# Fitting an antibody to a helical face of a MarR family regulator

A helical surface poses a problem of mixed chemistry. Alanines, valines and leucines offer shallow nonpolar patches, while the glutamates and arginines beside them are costly to take out of water. A binder must cover the former while accommodating the latter. Here the target is a MarR family transcriptional regulator from Actinomycetes, and the binder is an antibody Fv.

Target sequence: MLAVRTLARVSRVLERSTAELNLAHYRVLSAIAGGDARASRVAQRLALGRPAISAAVDALTKRGLVVRSDVDGDQRATALSLTPLGERLLAETEAEMVARVGALAGRTPDPEQVLRVLGWLGPAIDELVAEHLASR

Starting antibody: VH: EVQLQQSGAELVRPGALVKLSCKASGFIFKFRIIHWVKQRPEQGLELIGWINPYNGKSIYDPKFQDKASITADTSSNTAYLQLSSLTSEDTAVYYCARREIGYLDYWGQGTTLTVSS VL: DIKMTQSPSSMSASLGESVTITCKASRDITFGFSWYQQKPWKSPKTLIYYAKNLMDGVPSRFSGSGSGQDYSLTISSLESDDTATYYCLQSSLGSSTFGSGTKLELK

Backbone model:
């Protein structure tokens, strides 16, 4: 109850720190930067429907952050990459998110423990996402 | 008790390479962005770039893209500024500063670099 | 790329007077705007963040104002300790830019 409400509030703080790149678009850029060069793989990685990913890629392309290309002439296989502006905006957004998490932790009695506990959630989330994808 | 302690003054010849350091204490270094700022004699402040110690990513102002290399060592809580192919234009005081959200809140004492033949 | 125009470049004023330093941006600043004081041979000191908020330990005779493209720093009741160069800084995604500085001297 308190923990759930606190997590929702932390999420909103992070959304405000991503002034020019909302969290949904951040996740798409991050996936492309991490090596997911195709829209279908980005959709799978993020557990999102293809219309949602297509809309996000369209918006990011219009902003000059992402470019598309055909893979070996197959128009159904679209390759994605970040532009230099996309890479810079991703790096700035990550820097702001890291800084806000650090600032929040610094306002607690034990900042290192807060950051350590949050770190434990990452692998647990990854496992849940992997189980979801395998059950389809 | 946030502190950024910078390395001592350097006197170097043109064409050389130098590595300046900025040691942090009083905060969790890995979760704070460090900026580097240049100030030539009797001139204003210029942002060189910054580093995110969490992931090692560095971003540079275009003017410094081919001049500066910013790194961090989280085991020693130290950020570094490396300057290459030094010329008289690189004679300046170099500051490190910690980024808060939207501003720089703590500054190092500065390192004077003199490039002289 | 946001260009910052800081004025005046230098000024003189008497003890007890009030002075205003301005910074104008080429586009609206929507994230961070801050003011810094630098005395000779010293590192910069942060005075004001988010245009109006004083850093801890900064005297209340310093005040900041502005929004959008136009920002100002006012120093009321000048003291001899206020002799310094003042810089503004805009922060936005992708870049940050210092103003050129205003050197303040007492008459």
């Amino acid at each position: 109850m308190l923990a759930v409400r606190t997590l929702a509030r932390v999420s909103r703080v992070l959304e405000r720190s991503t002034a020019e790149l909302n969290l949904a678009h951040y996740r798409v850029l991050s996936a492309i930067a991490g090596g997911d060069a195709r829209a279908s793989r980005v959709a799978q990685r993020l557990a999102l429907g293809r219309p949602a990913i297509s809309a996000a890629v369209d918006a990011l392309t219009k902003r000059g952050l992402v470019v598309r290309s055909d893979v070996d002439g197959d128009q159904r296989a679209t390759a994605l990459s970040l532009t230099p502006l996309g890479e810079r905006l991703l790096a700035e957004t990550e820097a702001e998110m890291v800084a806000r998490v650090g600032a929040l932790a610094g306002r607690t009695p034990d900042p290192e423990q807060v950051l350590r506990v949050l770190g434990w959630l990452g692998p647990a989330i990854d496992e849940l996402v992997a189980e979801h994808l395998a059950s389809r | 008790e946030v502190q950024l302690q910078q390395s001592g003054a350097e006197l170097v010849r043109p064409g050389a390479l130098v590595k300046l350091s900025c040691k942090a204490s009083g905060f969790i270094f890995k979760f704070r962005i460090i900026h580097w700022v240049k100030q030539r004699p009797e001139q204003g402040l210029e942002l060189i770039g910054w580093i995110n110690p969490y992931n090692g990513k560095s971003i540079y102002d275009p003017k410094f893209q081919d001049k500066a290399s910013i790194t961090a060592d989280t085991s020693s809580n130290t950020a570094y500024l490396q300057l290459s192919s030094l010329t008289s234009e690189d004679t300046a005081v170099y500051y490190c500063a910690r980024r808060e959200i939207g501003y720089l809140d703590y500054w190092g004492q500065g390192t004077t670099l003199t490039v002289s033949s | 790329d946001i260009k910052m125009t800081q004025s005046p470049s230098s000024m003189s004023a008497s003890l007890g007077e009030s002075v205003t330093i301005t910074c104008k941006a080429s586009r609206d600043i929507t994230f961070g705007f801050s003011w810094y004081q630098q005395k000779p041979w010293k590192s910069p000191k942060t005075l004001i963040y988010y245009a109006k908020n004083l850093m801890d330990g900064v005297p209340s005779r310093f005040s900041g104002s502005g929004s959008g493209q136009d920002y100002s720093l006012t120093i009321s009741s000048l003291e001899s300790d206020d002799t310094a160069t003042y810089y503004c800084l805009q922060s936005s995604l992708g870049s940050s830019t210092f103003g050129s500085g205003t050197k303040l001297e007492l008459k």

Numbering runs sequentially along each chain and follows no antibody convention. All structures and binding outcomes are computational estimates, and none has been measured. Each variant is built on and compared with the template, the best design up to that point.

## Light-chain S92W

Light-chain S92, in CDR-L3, makes no lasting contact with the target. The predicted effect of S92W on binding is strongly unfavorable. The variant cannot be placed reliably on the target, so its contacts are unknown. An indole may be too large for this position, or may distort the loop.

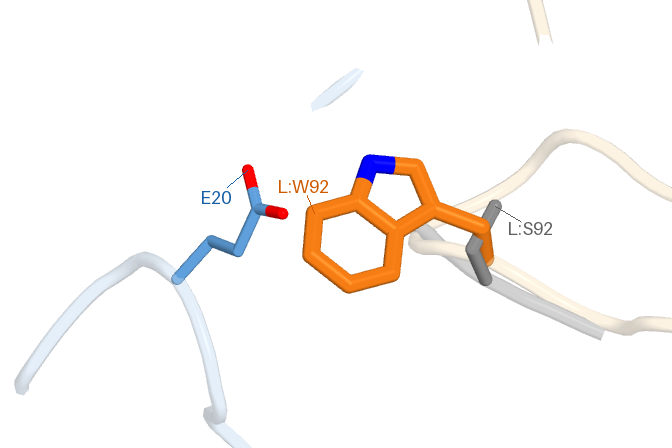
Light-chain S92W overlaid on the template's pose near target E20, with the old side chain gray, the new one orange and the target blue. The close-ups each come from a single predicted structure, whose polar contacts are dashed; the text follows the consensus of the predictions, so the two can differ.

## Heavy-chain F31Y + N55R + I101V

Heavy-chain F31 lies against target V98, G102 and L115. Heavy-chain N55 grazes target E94, and heavy-chain I101 meets target R100. With these substitutions, the antibody is predicted to bind far less tightly. No dependable pose emerges. Burying a tyrosine hydroxyl in a nonpolar patch could be costly, but no substitution can be blamed individually.

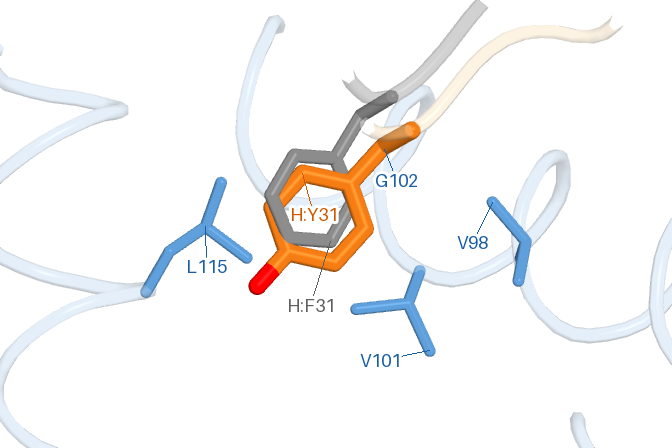
Heavy-chain F31Y with target V98, V101, G102 and L115.

## Heavy-chain I28T

Heavy-chain I28, in CDR-H1, rests on target P111 and L115. Compared with the template, I28T produces looser predicted binding, and the pose becomes uncertain. Threonine keeps the branched shape but is shorter and more polar, so it probably covers this hydrophobic pair less well.

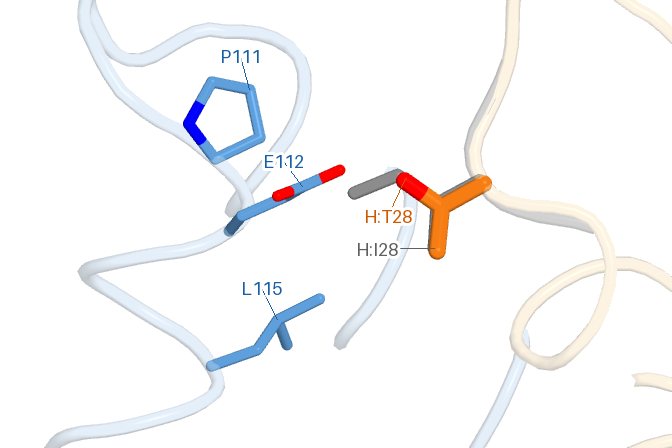
Heavy-chain I28T overlaid on the template's pose, with target P111, E112 and L115.

## Heavy-chain I28V + F31I + Y54F

Heavy-chain I28, F31 and Y54 together cover the target surface formed by V98, G102, P111 and L115. The computed effect of this combination is unfavorable, and no reliable pose results. All the replacements are hydrophobic, but each is smaller than the original. The patch may demand reach and shape as well as nonpolar character, although the individual effects cannot be separated.

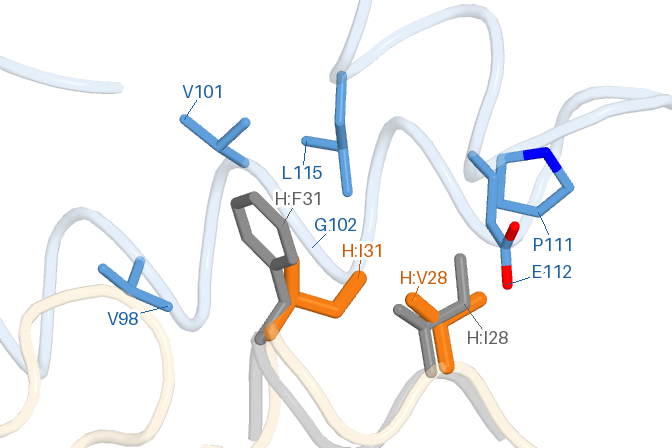
Heavy-chain F31I and I28V with target V98, G102, P111 and L115.

## Heavy-chain I28S + R32Q + light-chain L93F

Heavy-chain I28 contacts target P111 and L115, heavy-chain R32 brushes target A103, and light-chain L93 leans on target E20. With these substitutions, the antibody appears in the model to bind less tightly. Its position on the target is unresolved. Lost hydrophobic cover at heavy-chain 28 would agree with the earlier variants, but the other changes may also contribute.

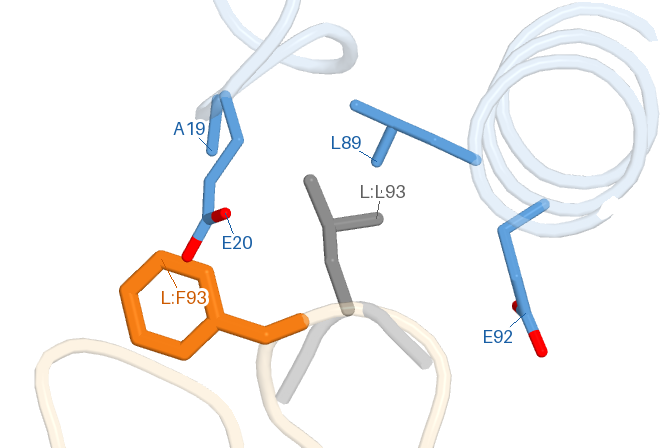
Light-chain L93F overlaid on the template's pose, with target A19, E20, L89 and E92.

## Heavy-chain K57L

Heavy-chain K57, in CDR-H2, lies against target A91. Relative to the template, K57L gives weaker predicted binding, with no trustworthy pose. Leucine might seem a natural partner for alanine, and the contact alone does not explain the loss. Lysine's flexibility, or its positive charge near an acidic helix, may matter.

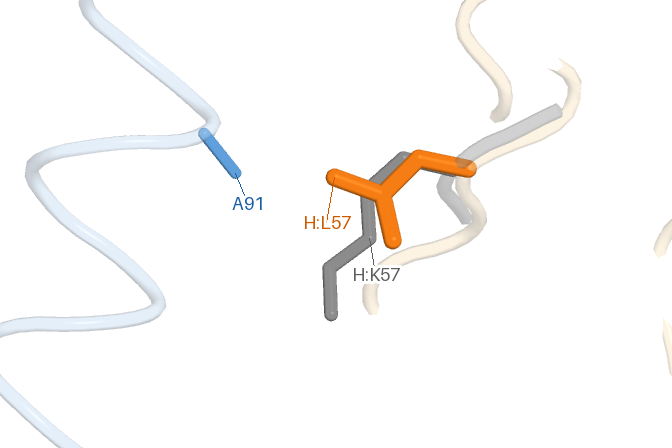
Heavy-chain K57L beside target A91.

## Heavy-chain I33Q

Heavy-chain I33, in CDR-H1, touches target A95. The predicted effect of I33Q is favorable, and this variant becomes the template.

Glutamine keeps the contact with target A95. Elsewhere, heavy-chain N52 now reaches target A95, heavy-chain I101 reaches target E96, and light-chain F31 reaches target A19. A backbone hydrogen bond from heavy-chain Y60 to target R88 is lost. A slimmer, polar side chain may suit an alanine flanked by glutamates and let the surrounding loops settle closer.

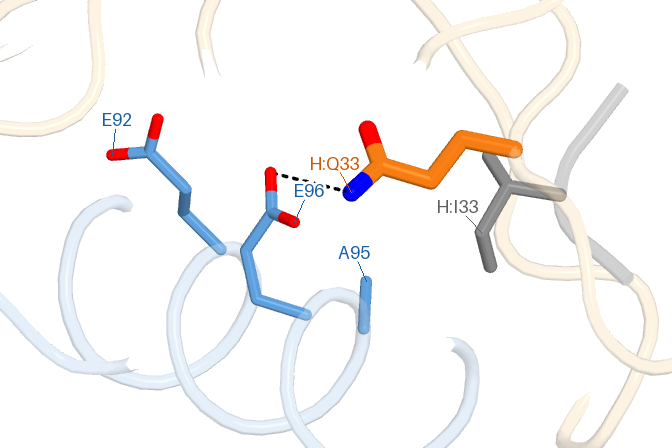
Heavy-chain I33Q with target E92, A95 and E96.

## Heavy-chain F31Y + N52D + light-chain S95K

Heavy-chain F31 covers target V98, G102 and L115, and heavy-chain N52 touches target A95. Light-chain S95 only skims target E92. With this combination, the antibody is expected to bind much less tightly, and no pose can be assigned with confidence. Aspartate could be repelled by the acidic helix. F31Y has also appeared in another large predicted loss, but it is never tested alone.

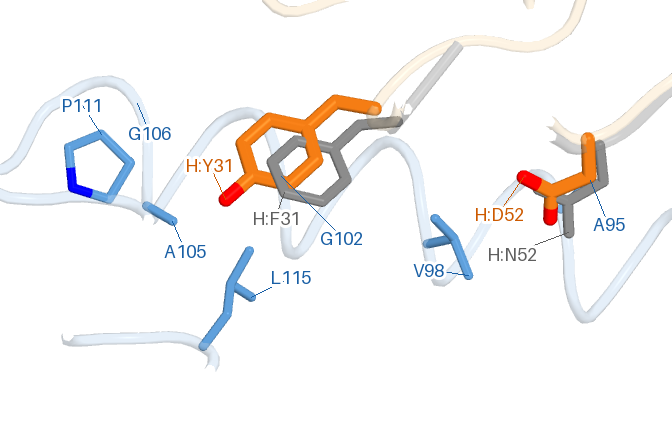
Heavy-chain F31Y and N52D overlaid on the template's pose, with target A95, V98, G102 and L115.

## Light-chain L93N

Light-chain L93 contacts target E20 and forms a backbone hydrogen bond with it. Compared with the template, L93N produces roughly equivalent predicted binding and is not retained. Asparagine preserves the backbone bond, gives up the packing against target E20, and adds a hydrogen bond to target R63. The gain and loss plausibly cancel.

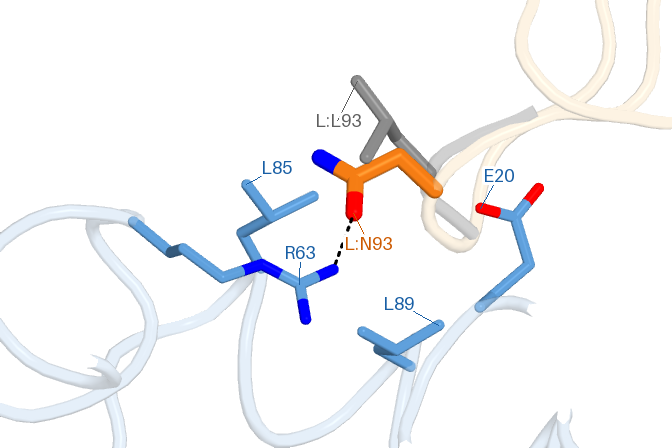
Light-chain L93N with target E20, R63, L85 and L89.

## Light-chain G94Y

Light-chain G94 forms a backbone hydrogen bond with target E92 in this template. The computed effect of G94Y is strongly unfavorable, and the variant has no well-defined pose. Glycine permits close approach and unusual backbone angles, and a tyrosine could interfere with either.

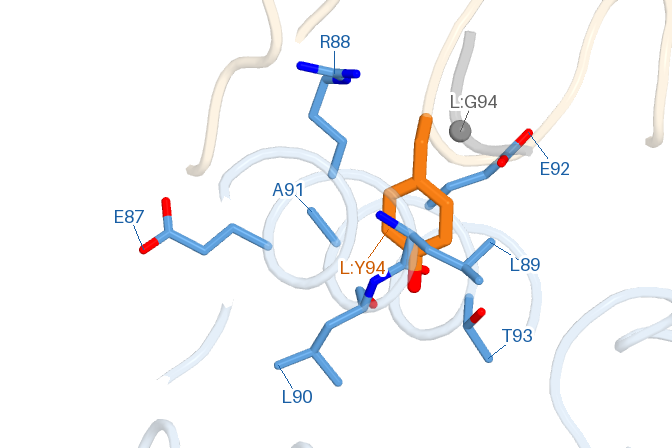
Light-chain G94Y overlaid on the template's pose, with target R88, L89, A91 and E92.

## Heavy-chain I101K

Heavy-chain I101, in CDR-H3, lies against target E96 and R100. With I101K, the antibody is predicted to bind more tightly, and the substitution joins I33Q in the template. Lysine still contacts target E96, no longer rests on target R100, and forms a hydrogen bond to the backbone of target R16. Its length and terminal amine probably suit this polar region better than a short hydrocarbon branch does.

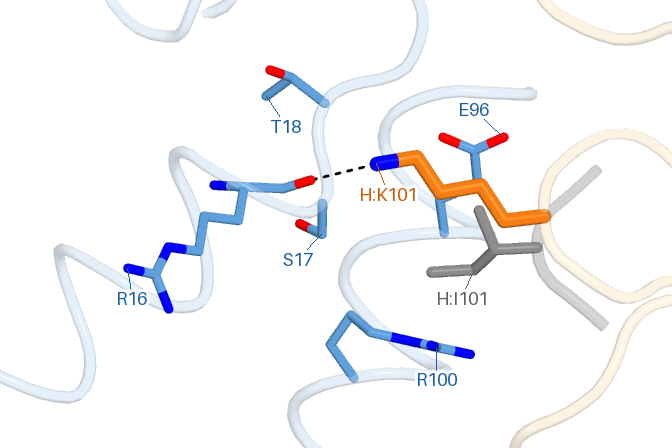
Heavy-chain I101K with target R16, E96 and R100.

## Light-chain L93N alongside heavy-chain K101

In the current template, light-chain L93 engages target E20 through its backbone hydrogen bond. L93N again yields about the same predicted binding, so the template is unchanged. Asparagine keeps that bond, hydrogen-bonds to target R63 and touches target L85. The cost of taking an amide out of water may offset these added contacts.

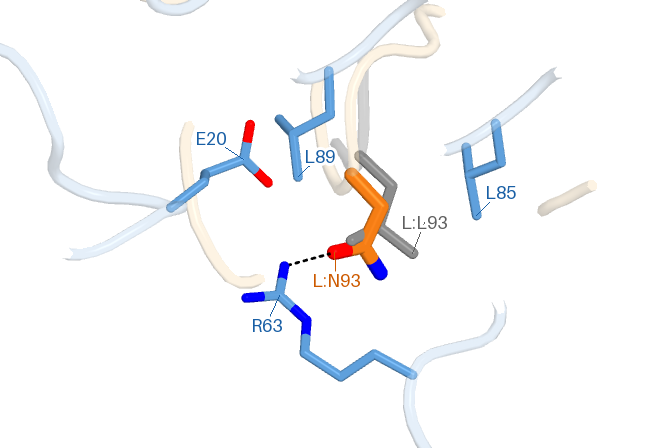
Light-chain L93N with target E20, R63, L85 and L89.

## Heavy-chain N52L + G102K + light-chain L93N

Heavy-chain N52 touches target A95, heavy-chain G102 has no persistent contact, and light-chain L93 has its backbone bond to target E20. The predicted effect of this combination is favorable, and all three substitutions enter the template.

Heavy-chain L52 spans target A95 and V98. Heavy-chain K102 lies against target E20 and forms salt bridges with target E20, E92 and E96. Light-chain N93 bonds to target E20 and R63 as in the earlier variants. Light-chain D1 gains a salt bridge to target R88, while heavy-chain K101 loses its bond to target R16.

Since L93N alone makes little difference, the heavy-chain pair is the likelier source of the gain. Wider hydrophobic cover and a cation among clustered carboxylates are both plausible causes, but neither is isolated.

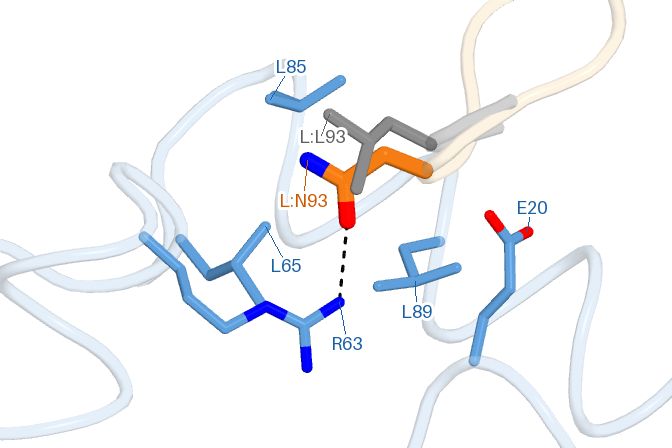
Light-chain L93N with target E20, R63, L65, L85 and L89.

## Heavy-chain L52Y

Heavy-chain L52 sits on target A95 and V98. With L52Y, the antibody appears in the model to bind far less tightly, and its placement becomes unreliable. A space that accepts asparagine or leucine may be too confined for a rigid phenol ring.

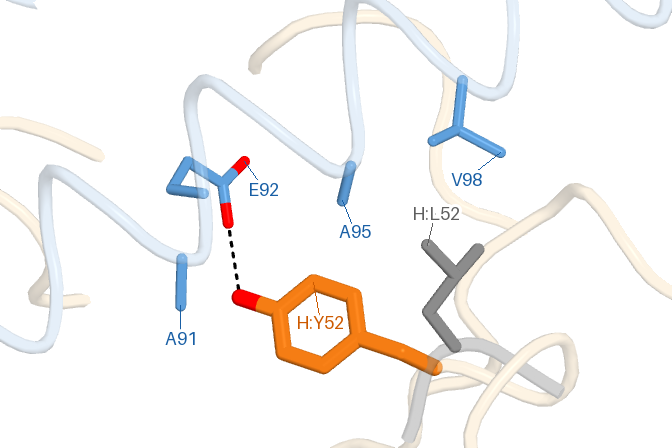
Heavy-chain L52Y with target A91, E92, A95 and V98.

## The resulting design

The best design carries heavy-chain I33Q + N52L + I101K + G102K and light-chain L93N. Its predicted binding is far better than that of the starting antibody, although confidence in the modelled interface is only moderate.

Final antibody: VH: EVQLQQSGAELVRPGALVKLSCKASGFIFKFRQIHWVKQRPEQGLELIGWILPYNGKSIYDPKFQDKASITADTSSNTAYLQLSSLTSEDTAVYYCARREKKYLDYWGQGTTLTVSS VL: DIKMTQSPSSMSASLGESVTITCKASRDITFGFSWYQQKPWKSPKTLIYYAKNLMDGVPSRFSGSGSGQDYSLTISSLESDDTATYYCLQSSNGSSTFGSGTKLELK

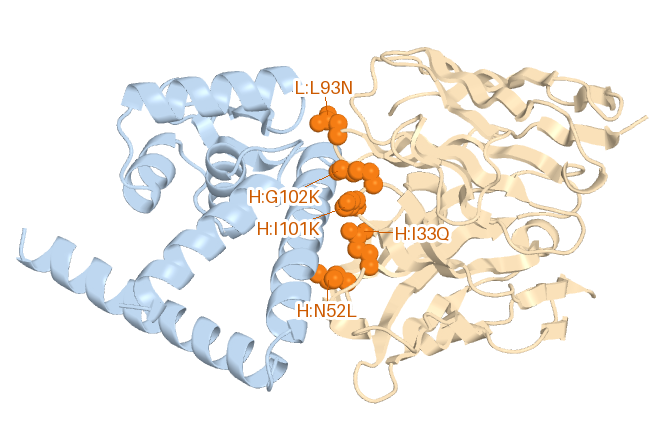
The whole final complex, with the target pale blue, the antibody pale orange and the side chains that differ from the start as orange spheres.

## What the target asks of a binder

The predictions favor close-fitting cover along the target's nonpolar strip. Heavy-chain W50, K57 and I59 gather around target A91. Heavy-chain W50, L52 and the slim, polar Q33 meet target A95, and heavy-chain F31 and Y54 extend over target V98 and L115. Isoleucine is preferred to threonine at heavy-chain 28, although it is not among the final contacts.

Beside this strip, the models favor complementary charge. Heavy-chain K102 sits among target E20, E92 and E96, with heavy-chain R99 also pairing with target E92. Heavy-chain K30 pairs with target E112, and light-chain D1 with target R88. Lysine is preferred to isoleucine at heavy-chain 101, while light-chain 93 accepts leucine or asparagine.

The predictions disfavor large aromatic residues at light-chain 92 and 94 and heavy-chain 52, as well as leucine at heavy-chain 57. Replacing heavy-chain F31 or placing an acid at heavy-chain 52 also looks risky, though that evidence comes only from combined substitutions.